# Editing a nanobody against a fungal FAD/NAD(P)-binding protein

A glutamate stands on a helix of the FAD/NAD(P)-binding protein from Glarea lozoyensis, its negative charge bordering a patch of alanines, leucines and phenylalanines. This site is the target of a 119-residue nanobody. Every complex here is a predicted structure, and every effect on binding is computed from those structures rather than measured.

Target: MVQRSSTYVVTIKSNNAAFSPLYGENSPANEDSDVLFLGMPNAVLKKLQVEGTSALCEADKEILAGLEKAGFKTDKGIDDSGIWFKYLQRGGGYYLDSGCSQLIADGKIAIKQGQEIVEVLPTGLKLTDGEILEADEIVWATGYGSMRSHCRTIFGDKVADQVHDVWGMDEEGEVRTMWRKSGHPGFWFMAGNLALCRWYSRMLALQIKAIEEGLSGYEDL

Starting nanobody: QVQLQESGGGLVQAGGSLRLSCAASGITISGIFLAWYRQTPGKQRERIAIILDTGMAYYVDSVKGRFTISRDDAKNTMYLQMNSLIPEDTAVYYCNLLLILLGSLLKFWGRGTQVTVSS

This is the structural model for those sequences.
Amino acid sequence: MVQRSSTYVVTIKSNNAAFSPLYGENSPANEDSDVLFLGMPNAVLKKLQVEGTSALCEADKEILAGLEKAGFKTDKGIDDSGIWFKYLQRGGGYYLDSGCSQLIADGKIAIKQGQEIVEVLPTGLKLTDGEILEADEIVWATGYGSMRSHCRTIFGDKVADQVHDVWGMDEEGEVRTMWRKSGHPGFWFMAGNLALCRWYSRMLALQIKAIEEGLSGYEDL
Amino acid sequence: QVQLQESGGGLVQAGGSLRLSCAASGITISGIFLAWYRQTPGKQRERIAIILDTGMAYYVDSVKGRFTISRDDAKNTMYLQMNSLIPEDTAVYYCNLLLILLGSLLKFWGRGTQVTVSS
């Protein structure tokens, strides 16, 4: 396994315990939990999640120490805020452990940390330090391009030149562009996981309807 | 109203034991993480033990092996068994909820219970 930077790792058990009070069998209704979790400013939520992330790292400390000893570099998410803000800001760089971490800790999966792939060879990979990794199979876990990059392909230059970058946080700590003004009055991004789609789809629809009915201007959003 | 009431503190000699209790009312603790905290005068409150909804427990190094956190969800109560007490354990002890995703948003601080360990 080639690891370029650091990864936030949480066990499935610890992650499920984090979400179950809001999104579990005995939790409040989804509508109420969504208000508690998604209804506050993201800058506040990010600060609130630092204590919880610390607690999950304490719960998982044995497997996290095993990963570090094996040369796999871990982190606590963006500003120690854990999985949610790593997802919103990076779209990746985390995983929910269901057994792979123990294989790494036991040395059954070797780690090349802090390297990038510079060349694909017929028999393997060449790394930035000049090392050649021999392999019969390569599994790419390298993610996907931005939704914005597809806007130009689908809708042409006139729309794409006006839309702004998606994902990450703006200066006020809110998610950029998605579910709000994109930069083009006729174009909107609807993005995120199914929970974010449930929360923001109604708000997006109300913004569009308000403009169509002449109740709001685009700049007033 | 949600209330958490700490009890079981007192004066004890070094090497002694105490059992603290945390009785919850106005909320069901089943499915929720719980934690014990302590505070000495002039210092910030520190988390010393966590208990998951499953009953699994985690401790800071200063109390590991000496303290045992437990829960009885049927009685809506959490406990802290404190063994091999040392003068450095002298503090006010507090219990609270630990909602991982919401951090300190839903904390319900009681008066705490004083533990004093004499040499």

Numbering runs sequentially along each chain, without an antibody scheme. The glutamate is the target's Glu51, which the nanobody meets with Tyr37, Arg47 and Lys107, while its CDR3 loop lays aliphatic side chains across the patch. Each trial edits the working design, the best so far, and is compared with it.

1. G31D, Y59D and L99W together are predicted to bind better. In CDR1, Gly31 only grazed the target, whereas Asp31 hydrogen-bonds to its Asn26. In CDR2, Asp59 makes a backbone hydrogen bond to target Lys61, which Tyr59 hardly reached. In CDR3, the broad Trp99 ring keeps leucine's contact with target Pro21 and adds Leu22. The nanobody's Gly103 also gains a backbone hydrogen bond to target Leu48. No edit can take sole credit, and all three carry forward.

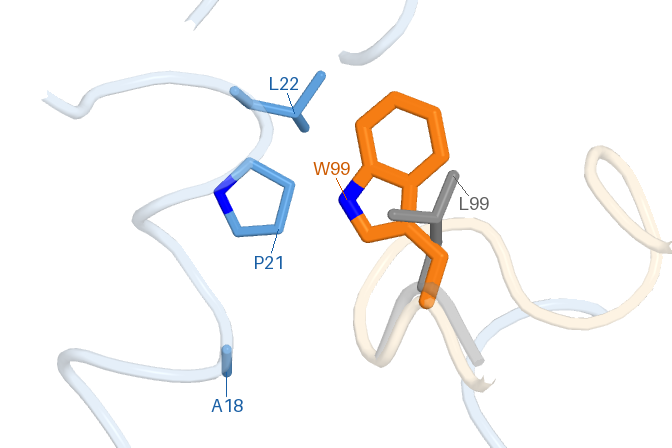
L99W beside target Ala18, Pro21 and Leu22, with the old side chain gray, the new one orange and target residues blue. Here and below, any dashes link polar atoms that lie close in one sampled model; some don't hold up in repeat predictions, and the text doesn't count them.

2. G103I, in CDR3, underperforms badly in silico and is dropped. Gly103 bonded backbone to backbone with target Leu48, but with isoleucine there is no reliable placement of the nanobody. A branched side chain may crowd this spot or forbid a bend that glycine allows.

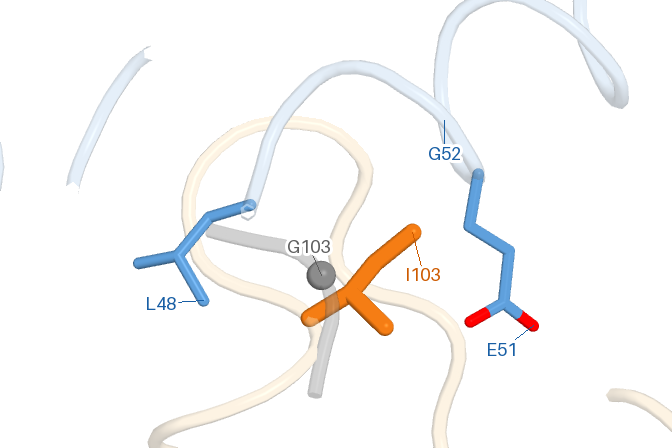
G103I near target Leu48, Glu51 and Gly52.

3. L101Y is predicted to be harmful, so Leu101 stays. This CDR3 leucine nestles among target Ala18, Phe19, Leu22 and Phe37. Tyrosine keeps its backbone bond to target Gln49, reaches Ile83 and hydrogen-bonds to Asn15, but loses Leu22, while the nanobody's Leu102 slips off target Phe37. The hydrophobic pocket seems to fit leucine better than a longer, polar-tipped ring.

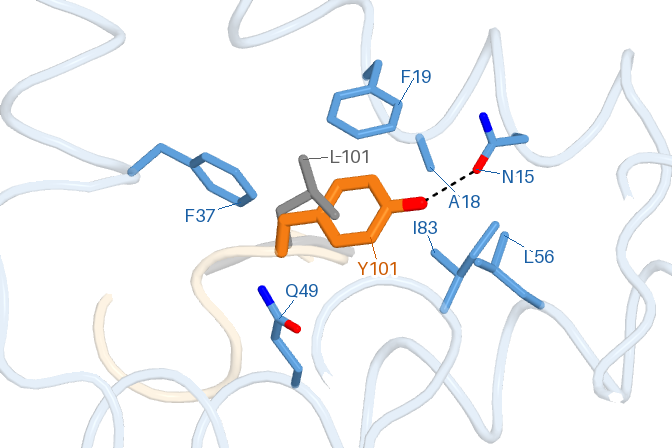
L101Y with target Asn15, Ala18, Phe19, Phe37, Gln49 and Ile83.

4. With D31L and L102Y, the nanobody is predicted to bind far worse, and neither is kept. Asp31 had bonded to target Asn26, and Leu102 in CDR3 had rested against target Leu22, Leu36 and Phe37. The variant finds no trustworthy pose, so the cause is unclear. Losing a hydrogen bond or pushing a hydroxyl into an oily patch could each contribute.

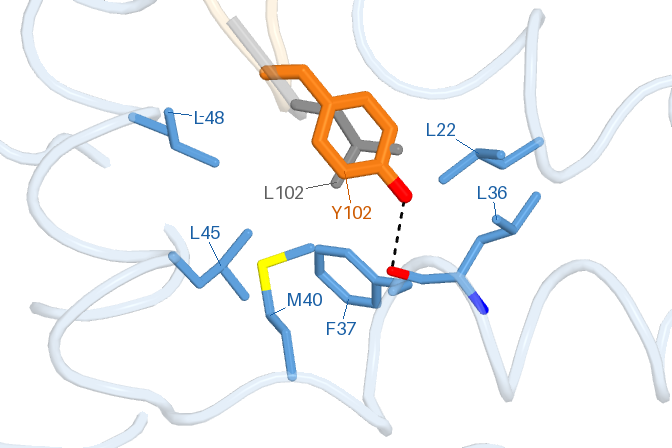
L102Y with target Leu22, Leu36, Phe37, Met40 and Leu45.

5. F33I and M56Q outperform the working design in silico and both join it. In CDR1, Ile33 covers target Ala17 as phenylalanine did, with less bulk. In CDR2, Met56 merely brushed target Lys13, while Gln56 lies against it and forms a hydrogen bond. The nanobody's Leu52, Asp53 and Val60 also gain contacts with target Ala17, Ser20 and Glu58, respectively. The pair may let CDR2 settle closer.

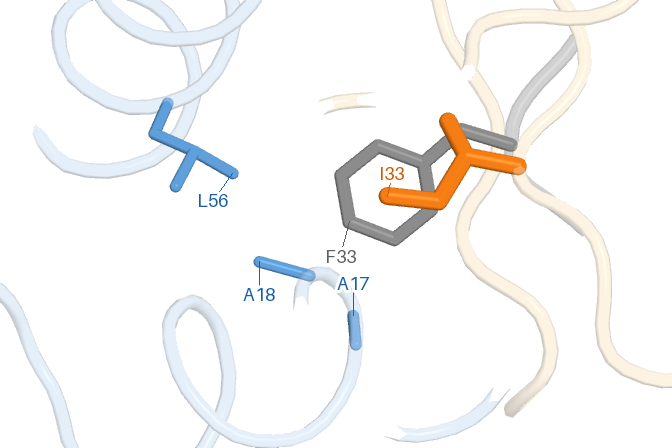
F33I beside target Ala17, Ala18 and Leu56.

6. L102F is predicted to be harmless but no help, and Leu102 remains. The ring keeps leucine's partners, target Leu22, Leu36 and Phe37, and extends to Met40 and Leu45. However, the contacts just gained by the nanobody's Leu52, Asp53 and Val60 disappear. Extra packing here may be offset by a looser fit elsewhere.

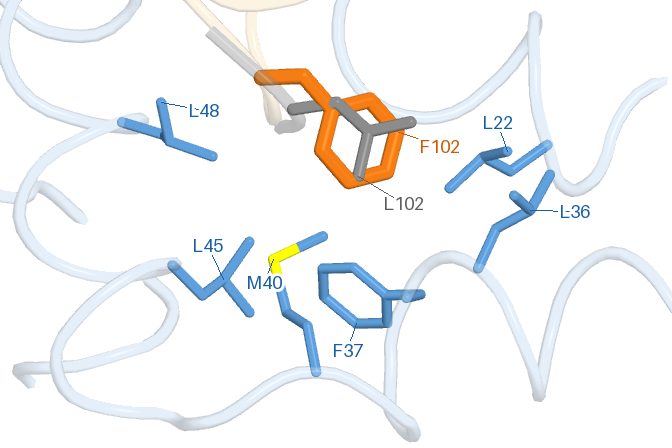
L102F among target Leu22, Leu36, Phe37, Met40 and Leu45.

7. Q56E with L98Y is predicted to be very harmful, and both are discarded. Glu56 turns the hydrogen bond to target Lys13 into a salt bridge. In CDR3, Tyr98 touches target Glu51 as leucine did and adds Ala55. Yet the framework's Tyr37 loses its hold on target Glu51, and Arg47 its hydrogen bond to target Ser54. The bulky ring may disturb this polar cluster, though the trial cannot separate the edits.

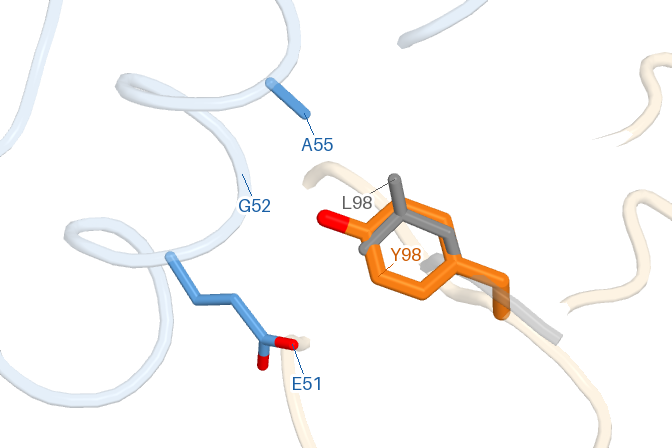
L98Y next to target Glu51, Gly52 and Ala55.

8. Q56D alone is predicted to improve binding and enters the working design. Aspartate lies against target Lys13 as glutamine did, but replaces a neutral hydrogen bond with a salt bridge. The nanobody's Asp59 gains another with target Lys61. Matching charges to both lysines plausibly explains the gain. Glutamate also bridged to Lys13, but was tested only alongside L98Y.

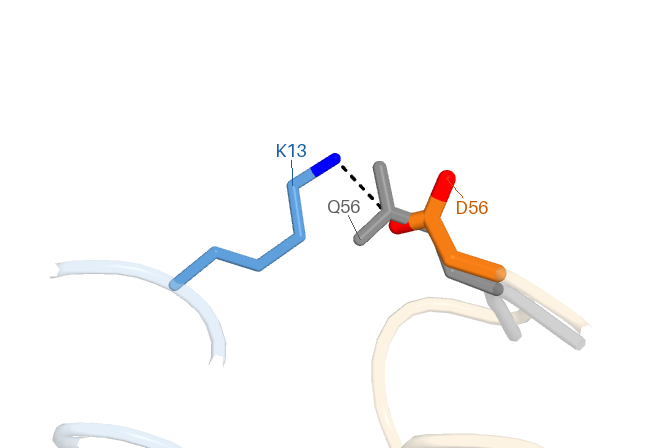
Q56D beside target Lys13.

9. The combination of I33F, D56F and Y58F underperforms by a wide margin in silico and is set aside. Phe33 still sits on target Ala17, and Phe58 in CDR2 adds target Glu58 to tyrosine's contact with Ala59. Phe56, though, gives up the salt bridge and scarcely reaches target Lys13. The nanobody's Leu52 also leaves target Lys13 and Ala17, suggesting that CDR2 loses its seating.

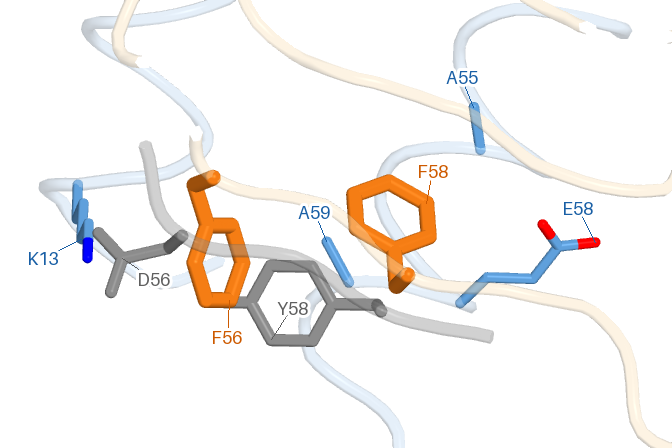
Y58F and D56F with target Lys13, Ala55, Glu58 and Ala59.

10. D31S, D56N and D59Y leave the nanobody predicted to bind much worse, so the aspartates stay. Ser31 loses the bond to target Asn26. Asn56 still hydrogen-bonds to target Lys13, and Tyr59 keeps the backbone bond to target Lys61, but both salt bridges vanish. The nanobody's Lys64 now sits near target Lys61, a repulsive pairing. Neutral hydrogen bonds appear to be poor substitutes for these charges.

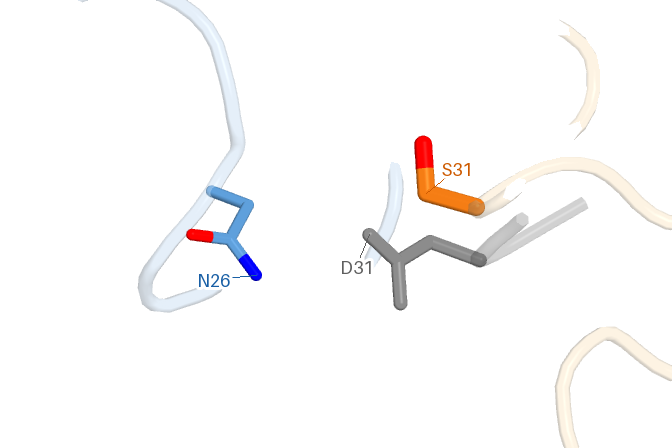
D31S near target Asn26.

11. D56L plus G103N is predicted to do considerable harm, and neither is retained. Where Gly103 lightly touched target Leu48, Asn103 hydrogen-bonds to target Glu51. Leu56 largely loses contact with target Lys13, and the nanobody's Asp59 loses its bridge to target Lys61. The lost charge pairs, the lost glycine or both could be responsible.

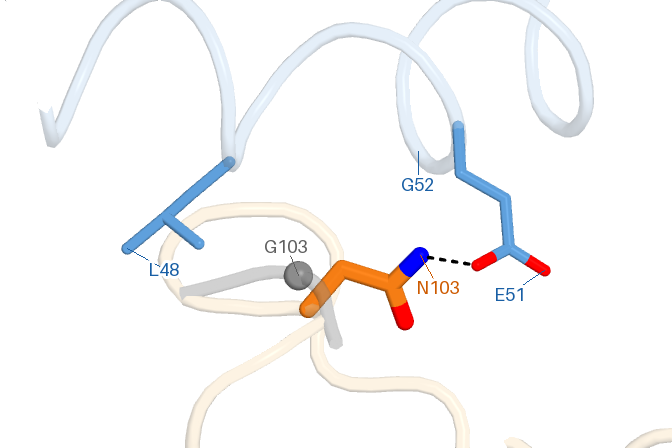
G103N with target Leu48, Glu51 and Gly52.

12. On its own, Y58F is predicted to be neutral, and Tyr58 stays. Either ring rests on target Ala59, so the hydroxyl seems dispensable. This points to the other edits as the likelier problem in trial 9.

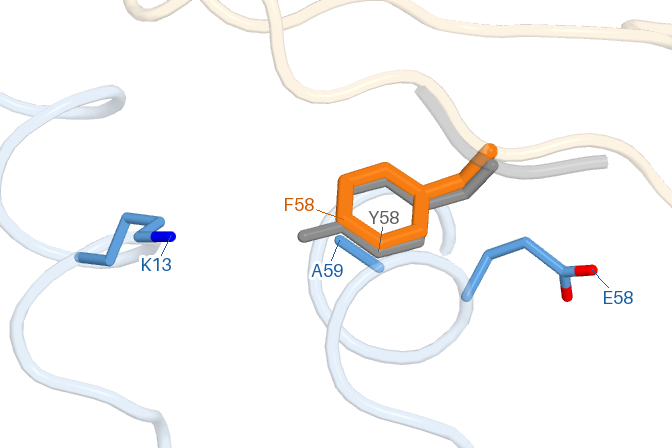
Y58F with target Lys13, Glu58 and Ala59.

13. D56W underperforms in silico and is not adopted. Tryptophan lies against target Lys13 but cannot form aspartate's salt bridge. The nanobody's Tyr58 picks up a hydrogen bond to that lysine, while its Asp59 loses the bridge to target Lys61. A large ring apparently does not repay the missing charge.

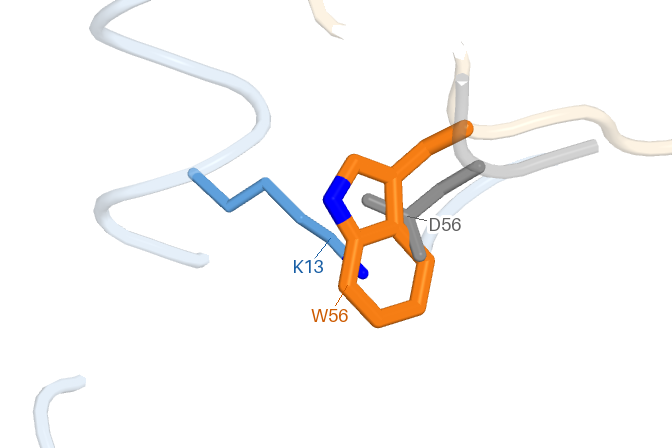
D56W beside target Lys13.

14. D56I is predicted to bind worse, so Asp56 remains. Isoleucine also touches target Lys13, and the nanobody's Tyr58 again bonds to it, but both lysine salt bridges are gone. Two very different hydrophobic shapes falling short suggests that charge matters here.

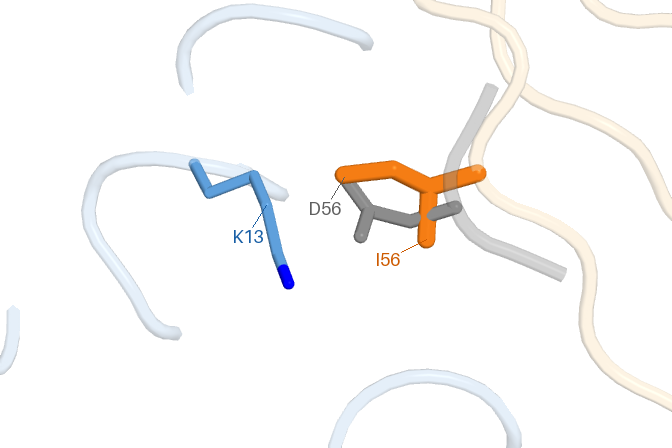
D56I beside target Lys13.

15. T54H, I100V and L105M are predicted to be harmless as a set, with no gain to carry forward. In CDR2, Thr54 only skimmed target Lys13, and histidine finds no lasting partner. In CDR3, Val100 keeps isoleucine's contacts with target Ala18, Gly52 and Leu56, and Met105 covers target Leu48 as leucine did. These similar hydrophobic side chains seem to do the same jobs.

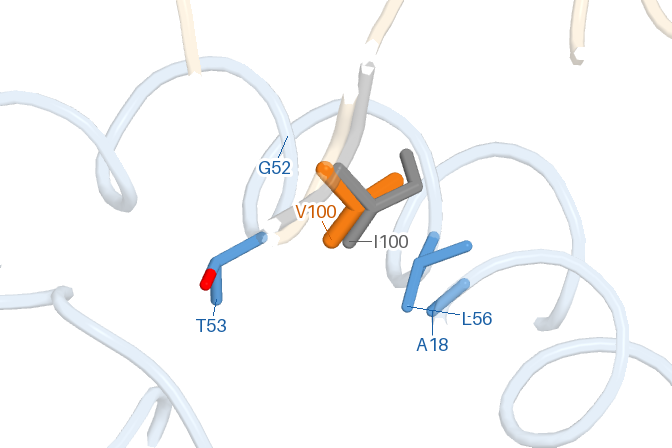
I100V with target Ala18, Gly52, Thr53 and Leu56.

16. With D31S, L52W and D56L, predicted binding is far worse, and the edits are dropped. Ser31 loses target Asn26, and Leu56 loses the bridge to target Lys13. In CDR2, Trp52 keeps target Ala17 and trades Lys13 for Leu56 and Ala59. The nanobody's Ile33 and Ile50 come away from target Ala17 and Ala55, perhaps displaced by the ring, though blame cannot be apportioned.

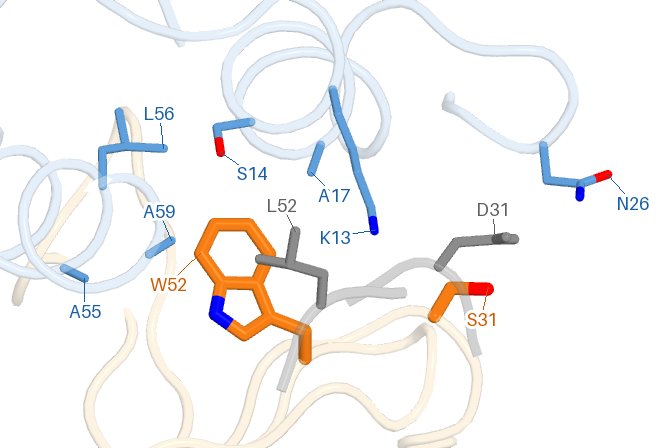
L52W and D31S with target Lys13, Ala17, Asn26, Ala55, Leu56 and Ala59.

The best design is the one from trial 8, carrying G31D, F33I, M56D, Y59D and L99W. It is predicted to bind far better than the starting nanobody, with a confidently modelled interface.

Final nanobody: QVQLQESGGGLVQAGGSLRLSCAASGITISDIILAWYRQTPGKQRERIAIILDTGDAYDVDSVKGRFTISRDDAKNTMYLQMNSLIPEDTAVYYCNLLWILLGSLLKFWGRGTQVTVSS

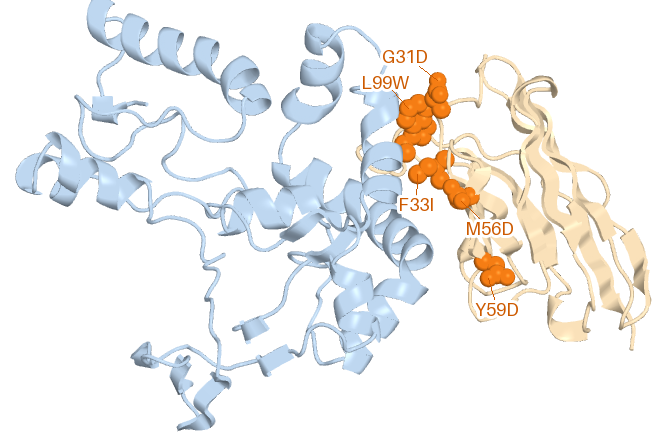
The final complex, with the target pale blue, the nanobody pale orange and side chains that differ from the start as orange spheres.

For this target, the predictions favor a hydrophobic CDR3 flanked by matched charges. Nanobody Leu101 suits the pocket at target Ala18, Phe19, Leu22 and Phe37, with Trp99 on target Pro21. Positions 100, 102 and 105 tolerate the hydrophobic alternatives tried. Around target Glu51, the favored arrangement keeps nanobody Tyr37, Arg47 and Lys107, with a compact Leu98 alongside.

The clearest preference is for nanobody Asp56 opposite target Lys13. Its Asp59 and Asp61 pair with target Lys61 and its Asp31 with target Asn26, although these were never tested singly. The predictions argue against hydrophobic residues at nanobody position 56, tyrosine at 101 and isoleucine in place of Gly103. Larger rings at 33, 52 and 98 are suspect too, but only from combined edits. Added contacts bring no predicted gain when they cost established ones.